Biochemist: What is the target, and what is the starting design?

Structural biologist: The target is an SgcJ/EcaC family oxidoreductase from Myxococcaceae, possibly just one domain of it: MALAFPLPCVGCAHVDRSRDEATIREQVDAQTAAWNRQDAVAWSQDFTRDADFINIVGMLLEGHEQIESRHAAVFASIFKGSQSKVTVRRLSFTTDDVAVVDTVHEVTGFNGLPPGVQPTEPGLLRTQMRYVMKRVDGKWRIVAGQNTDVKPRP

The starting design is a 65-residue minibinder: MERLIRLFREYVETGDESIADGLSEIDQDIFNIMKFYYNGFFKGDPEFFEYMEDYLPQLYDNFKR

The predicted pose of the binder on its target:
Amino acid sequence: MALAFPLPCVGCAHVDRSRDEATIREQVDAQTAAWNRQDAVAWSQDFTRDADFINIVGMLLEGHEQIESRHAAVFASIFKGSQSKVTVRRLSFTTDDVAVVDTVHEVTGFNGLPPGVQPTEPGLLRTQMRYVMKRVDGKWRIVAGQNTDVKPRP
Amino acid sequence: MERLIRLFREYVETGDESIADGLSEIDQDIFNIMKFYYNGFFKGDPEFFEYMEDYLPQLYDNFKR
Repeated sequence: MALAFPLPCVGCAHVDRSRDEATIREQVDAQTAAWNRQDAVAWSQDFTRDADFINIVGMLLEGHEQIESRHAAVFASIFKGSQSKVTVRRLSFTTDDVAVVDTVHEVTGFNGLPPGVQPTEPGLLRTQMRYVMKRVDGKWRIVAGQNTDVKPRP
Repeated sequence: MERLIRLFREYVETGDESIADGLSEIDQDIFNIMKFYYNGFFKGDPEFFEYMEDYLPQLYDNFKR
């Protein structure tokens, strides 16, 4: 009995990453729909209470409340009536419970842009977003995020 | 545009949210954009009004009115 290897249980020990990926993609799609309704509560719902977010002008938003409040402010002003198209560019699992999710956000119909930000192309703001997500109670929560402005081509 | 800048100065000085109540829908939208810029980037900054005077024509053009 000295050579007992724990046998992998087929279907029991296997982490189903296709289900996790589908869940994350559904959450990204819901966030996009929330943007397109200008609904900051729904847009921010997957951020954890203590999540941090760095926006495209380098502002650090500390905690869910600041993240929600800042997005409510943009949805009531420069992004009121705007539309976002979001493409998942990469989704990788660093552990079974931690994912890095990279998306491209393409916003049209904005009424203005933050000081120092230029449209990527006429009428289009493109940004690259990175989320760090963690599995919490069967859902994927955003624990950190950073959005990066894609500059116009030279 | 001079009226909107003057009303926003009054809003900053008094905190009176009702100052925008009589504005057209477009002017209210621009007033909200001014609030966003002031509170997010220029709070207490005397350069805010010069910045907005330069930028307001672009904002009105974005609404195509």

All the structures and binding effects here are inferred by computation, not measured.

Biochemist: How does the binder sit?

Structural biologist: On its third helix, Asp29 forms a salt bridge with target Lys80, and Phe36 lies against target Arg70, Ala73, Val74, Ser77 and Ile78. The binder's Tyr37, Phe41, Phe42 and Tyr51 gather around Pro115 in a target loop, while Ile33, Asn62 and Phe63 meet that loop at Asn111.

Biochemist: What does isoleucine in place of Asn32 do? That third-helix asparagine only grazes target Ala76 and Ser77.

Structural biologist: It is predicted to strengthen binding, and this mutant becomes the running best. Ile32 rests against Ser77, and the binder's Tyr55 gains a hydrogen bond to the backbone of target Leu113. A nonpolar side chain probably covers this patch at less cost in shed water than an amide.

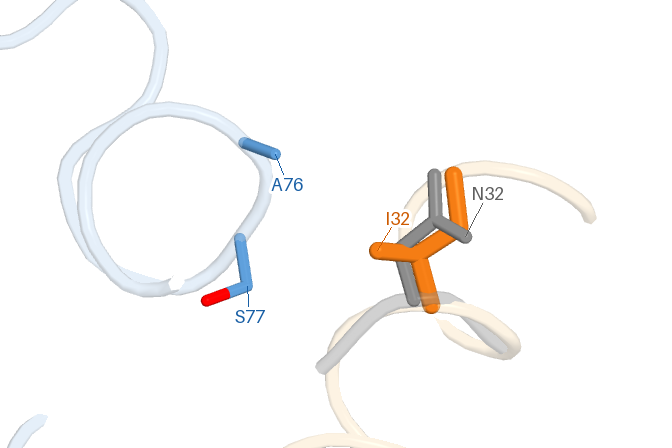
Isoleucine (orange) in place of the binder's Asn32 (gray), with target Ala76 and Ser77 in blue. In every panel, a dashed line is a polar contact in that particular model; the description keeps to bonds found in a majority of the models.

Biochemist: Tyr51, on the fourth helix, leans on target Pro115. What about tryptophan in place of Tyr51?

Structural biologist: That comes out ahead in the prediction and joins Ile32 in the running best. The partner is still Pro115. Aromatic faces stack well against proline, and this one may benefit from losing the tyrosine hydroxyl.

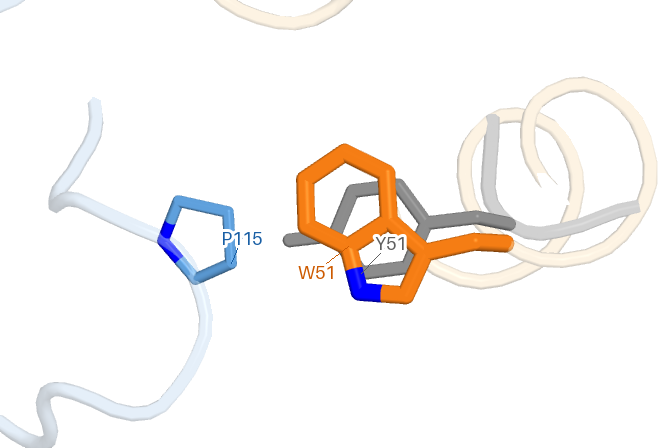
Tryptophan in place of Tyr51, beside target Pro115.

Biochemist: And asparagine in place of Gly40, a third-helix residue that just brushes target Met59 and Arg70?

Structural biologist: The predicted effect is neutral, so glycine stays. Asn40 hydrogen-bonds to Arg70 and the binder's Ile33 picks up a contact with target Asn111, but Phe36 loses touch with Arg70. The gains and the loss may cancel.

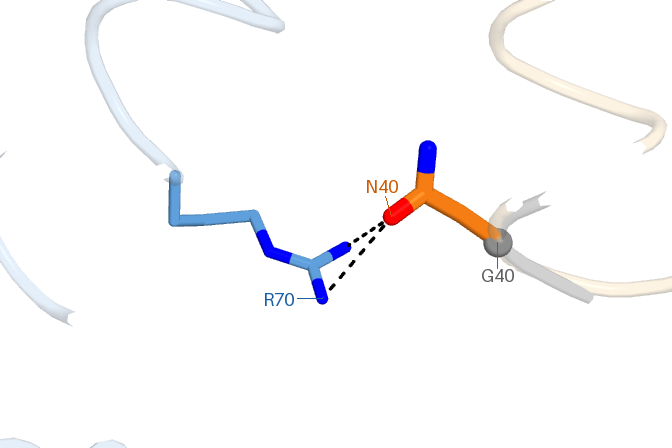
Asparagine in place of Gly40, with target Arg70.

Biochemist: Its neighbor Asn39 makes no lasting contact with the target. How does glutamate in place of Asn39 fare?

Structural biologist: It is expected to hurt badly and is dropped. Glu39 makes no lasting contact either, yet the bond from Tyr55 to target Leu113 disappears. The charge might disturb the binder indirectly, but the contacts don't explain so large a loss.

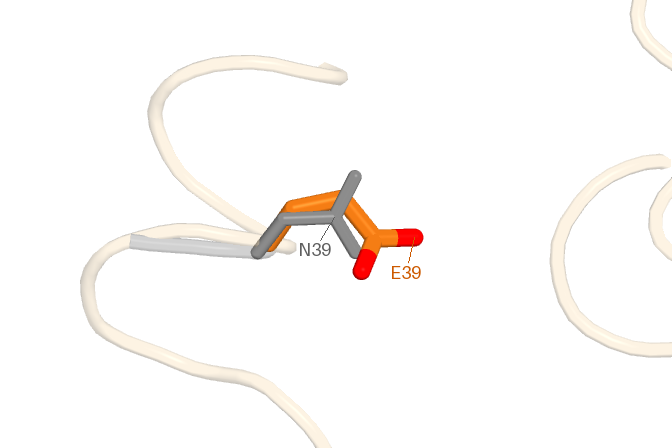
Glutamate in place of Asn39, with no target residue near enough to show.

Biochemist: What about serine in place of Ile33, which presses against target Ser77 and Ile78 from the third helix?

Structural biologist: The predicted effect is positive, and Ser33 enters the running best. Serine hardly reaches those two residues, but the binder's Ile32 now lies against target Ala76, and its Arg65 hydrogen-bonds to the backbone of target Phe110. Less bulk here may let the surrounding residues settle closer.

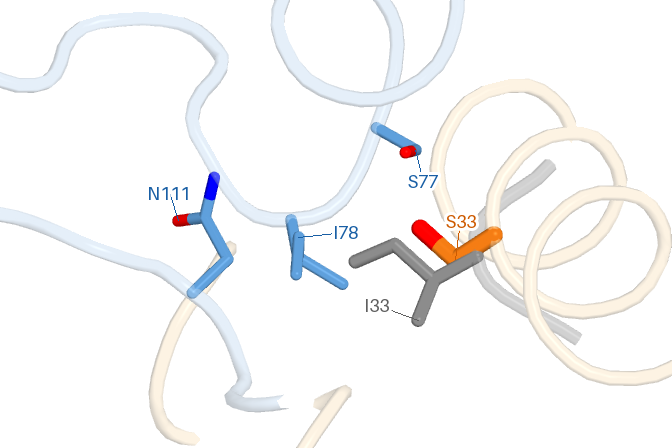
Serine in place of Ile33, with target Ser77, Ile78 and Asn111.

Biochemist: With Ser33 present, Gly40 still skims target Met59 and Arg70. What does asparagine in place of Gly40 do now?

Structural biologist: It comes out level, and glycine is kept. Again Asn40 bonds to Arg70 while Phe36 gives up that contact, which suggests an even trade.

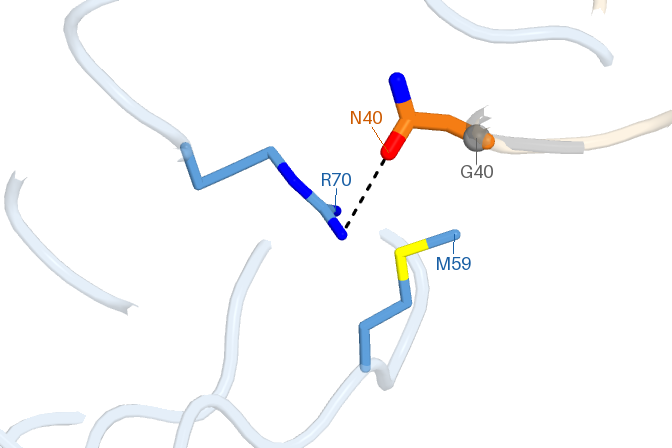
Asparagine in place of Gly40, with target Met59 and Arg70.

Biochemist: And glutamate in place of Asp21, on the second helix and clear of the target?

Structural biologist: No real change is expected, so the running best stands. Glutamate keeps the charge and also stays off the interface.

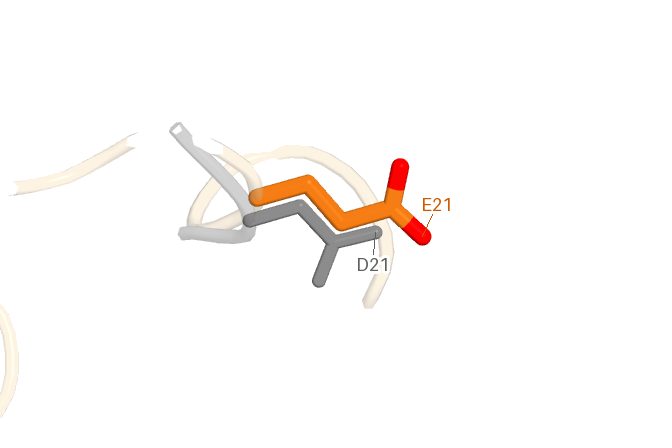
Glutamate in place of Asp21, with no target residue in view.

Biochemist: Arg65, at the binder's C-terminus, has that hydrogen bond to target Phe110. What happens with tyrosine in place of Arg65?

Structural biologist: Binding is predicted to weaken sharply, and arginine stays. Tyr65 finds no stable partner, and Tyr55 loses its bond to target Leu113 too. A long, flexible hydrogen-bond donor probably reaches this loop backbone better than a stiff ring can.

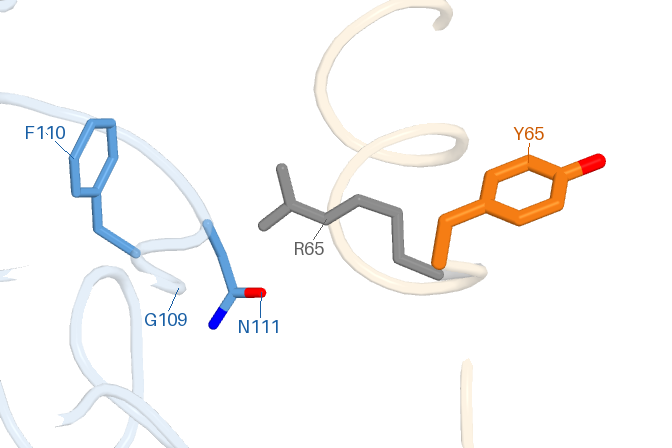
Tyrosine in place of Arg65, near target Gly109, Phe110 and Asn111.

Biochemist: What about lysine in place of Phe42, a binder loop residue resting on target Pro115?

Structural biologist: That mutant falls far behind in the prediction and is set aside. It cannot be placed reliably on the target, so its contacts are unknown. A charged chain is presumably a poor substitute for a ring against proline.

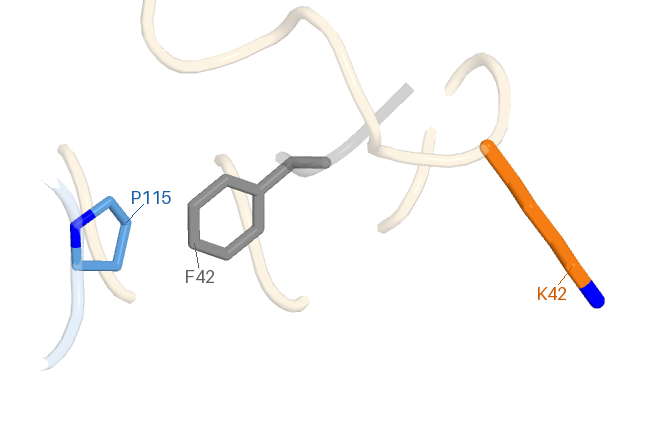
Lysine in place of Phe42, laid onto the running best's pose beside target Pro115.

Biochemist: Tyr37, on the third helix, touches target Ile78, Leu113 and Pro115 and hydrogen-bonds to the Leu113 backbone. And with arginine in place of Tyr37?

Structural biologist: The predicted effect is strongly negative, so tyrosine remains. No trustworthy binding arrangement emerges. Arginine can donate hydrogen bonds, but it would probably bring a charge into nonpolar surroundings that suit the ring.

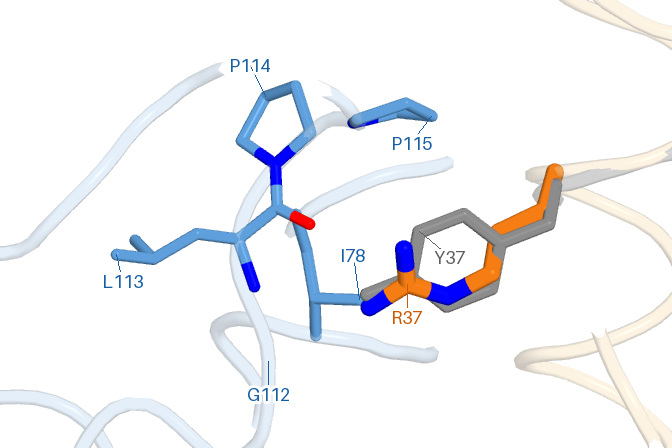
Arginine in place of Tyr37, laid onto the running best's pose among target Ile78, Gly112, Leu113, Pro114 and Pro115.

Biochemist: How about glutamate in place of Pro46, on the fourth helix and without a regular target partner?

Structural biologist: It is expected neither to help nor to hurt, and isn't adopted. Glu46 has no partner either, so the position seems tolerant.

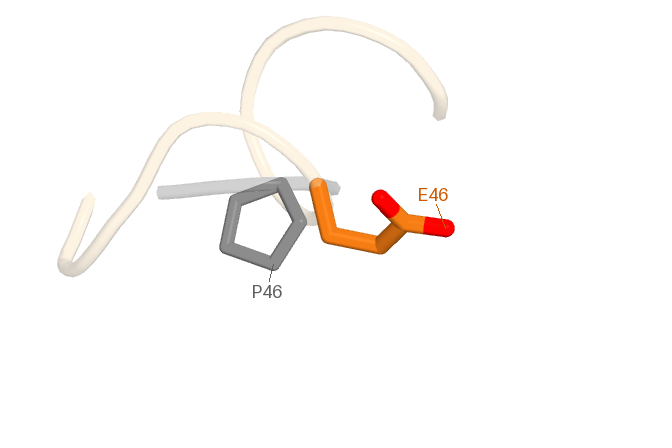
Glutamate in place of Pro46, with no target residue close enough to draw.

Biochemist: Ser33 only lightly touches target Ser77 and Ile78. What does phenylalanine in place of Ser33 do?

Structural biologist: It is expected to hurt a great deal, and serine stays. The ring meets target Ile78, Asn111 and Gly112, and the binder's Phe63 gains target Lys80. But Phe41 loses target Val57, and Tyr55 shifts its backbone bond from Leu113 to Asn111. Since serine also outdoes isoleucine here, bulk probably pushes the binder out of its preferred seat.

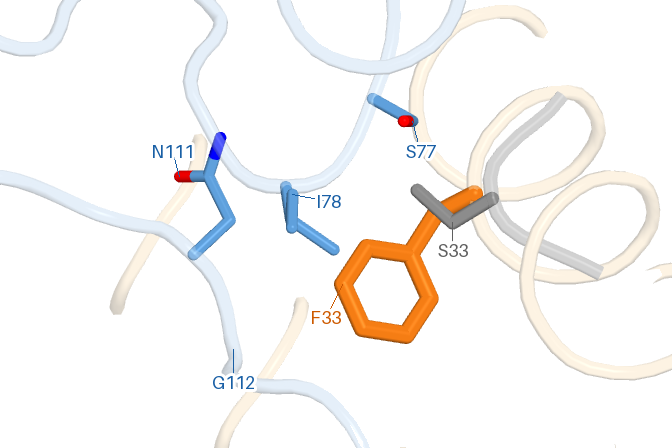
Phenylalanine in place of Ser33, with target Ser77, Ile78, Asn111 and Gly112.

Biochemist: And proline in place of Ala20, which is on the second helix and doesn't engage the target?

Structural biologist: The prediction is essentially unchanged, so alanine is kept. Pro20 stays off the target too, and although proline often disrupts helices, this spot appears to accept it.

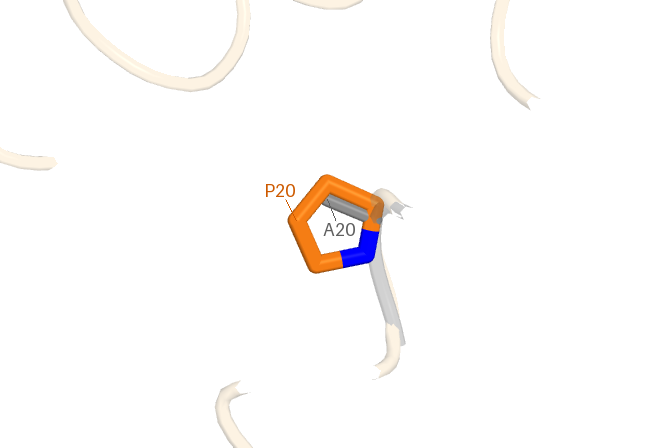
Proline in place of Ala20, with no target residue nearby to show.

Biochemist: Trp51 sits against target Pro115. What about phenylalanine in place of Trp51?

Structural biologist: The two come out about even in the prediction, and tryptophan stays. Phe51 keeps the Pro115 contact, and Tyr55 adds one with target Gly112. Ring size therefore seems unimportant. Tyrosine's hydroxyl may be its drawback, though it is never compared directly with phenylalanine.

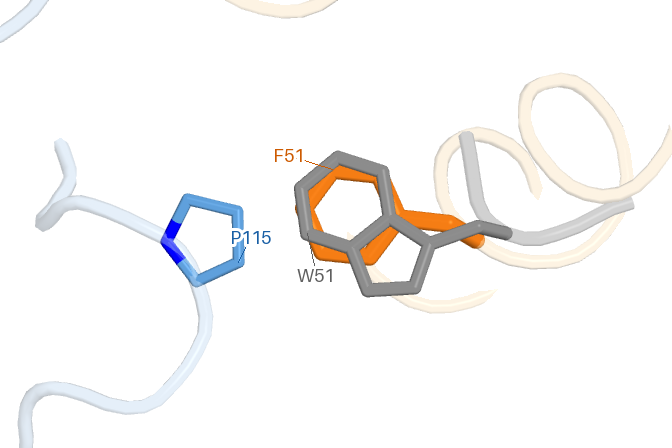
Phenylalanine in place of Trp51, beside target Pro115.

Biochemist: What of leucine in place of Val12, on the first helix and out of contact with the target?

Structural biologist: The predicted effect is negligible, leaving the running best as it is. Leu12 doesn't reach the target. Tyr55 again picks up target Gly112, with no evident benefit.

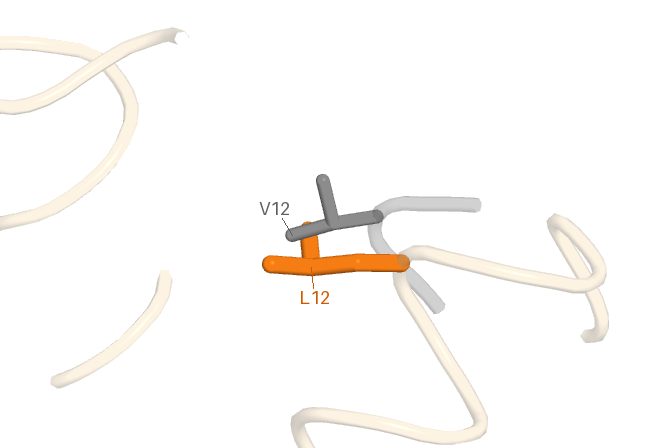
Leucine in place of Val12, with no target residue within view.

Biochemist: Leu59, on the fourth helix, grazes target Asn111 and Gly112. How does threonine in place of Leu59 do?

Structural biologist: It is predicted to weaken binding greatly, so leucine is retained. Thr59 brushes only Asn111, too small a difference to explain the result. Leucine may support the binder's own fold, and threonine is both more polar and less comfortable in a helix.

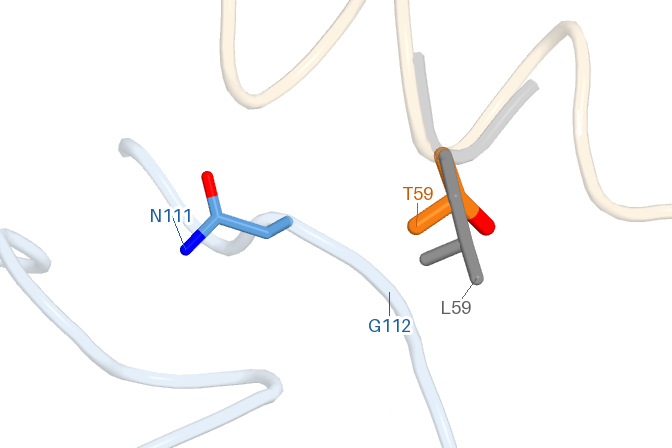
Threonine in place of Leu59, near target Asn111 and Gly112.

Biochemist: On the same helix, Asn62 lies against target Asn111 and hydrogen-bonds to its backbone. What about glutamine in place of Asn62?

Structural biologist: It comes out behind in the prediction, and asparagine stays. Gln62 still touches Asn111 but loses the hydrogen bond, probably because the extra methylene carries the amide out of position.

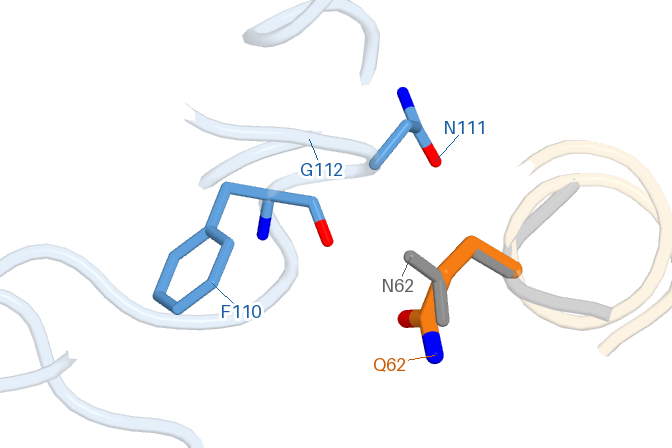
Glutamine in place of Asn62, with target Phe110, Asn111 and Gly112.

Biochemist: Which design is best overall?

Structural biologist: The one with three substitutions: isoleucine in place of Asn32, serine in place of Ile33 and tryptophan in place of Tyr51. It comes out far ahead of the start in the prediction, with a confidently modelled interface: MERLIRLFREYVETGDESIADGLSEIDQDIFISMKFYYNGFFKGDPEFFEWMEDYLPQLYDNFKR

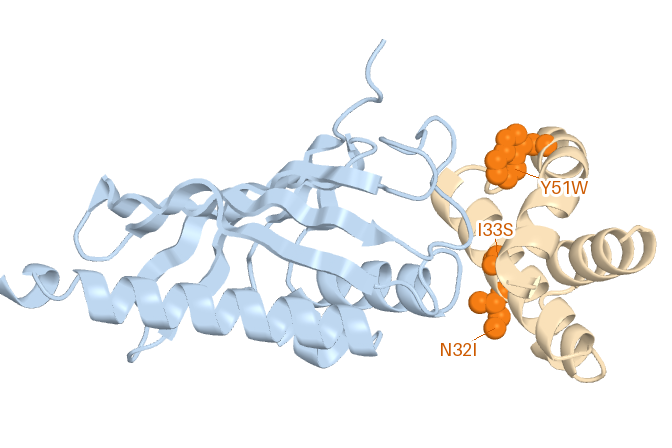
The final complex, with the target pale blue, the binder pale orange and the side chains that differ from the start as orange spheres.

Biochemist: So what does this target want from a binder?

Structural biologist: The predictions favor aromatic rings around target Pro115: Tyr37, Phe42 and, at binder position 51, tryptophan or phenylalanine. They favor hydrogen bonds to that loop's backbone, from Tyr37 and Tyr55 to Leu113, Asn62 to Asn111, and Arg65 to Phe110. Near target Ala76 to Ile78, they favor a nonpolar side chain at binder position 32 and a small one at 33. The binder's Phe36, Phe41, Phe63 and salt-bridging Asp29 also carry the modelled interface, though no substitution probes them.

They disfavor positive charges at binder positions 37 and 42, bulk at 33, a longer amide at 62 and tyrosine at 65. Glutamate at 39 and threonine at 59 are also best avoided, even though those positions make little or no contact with the target.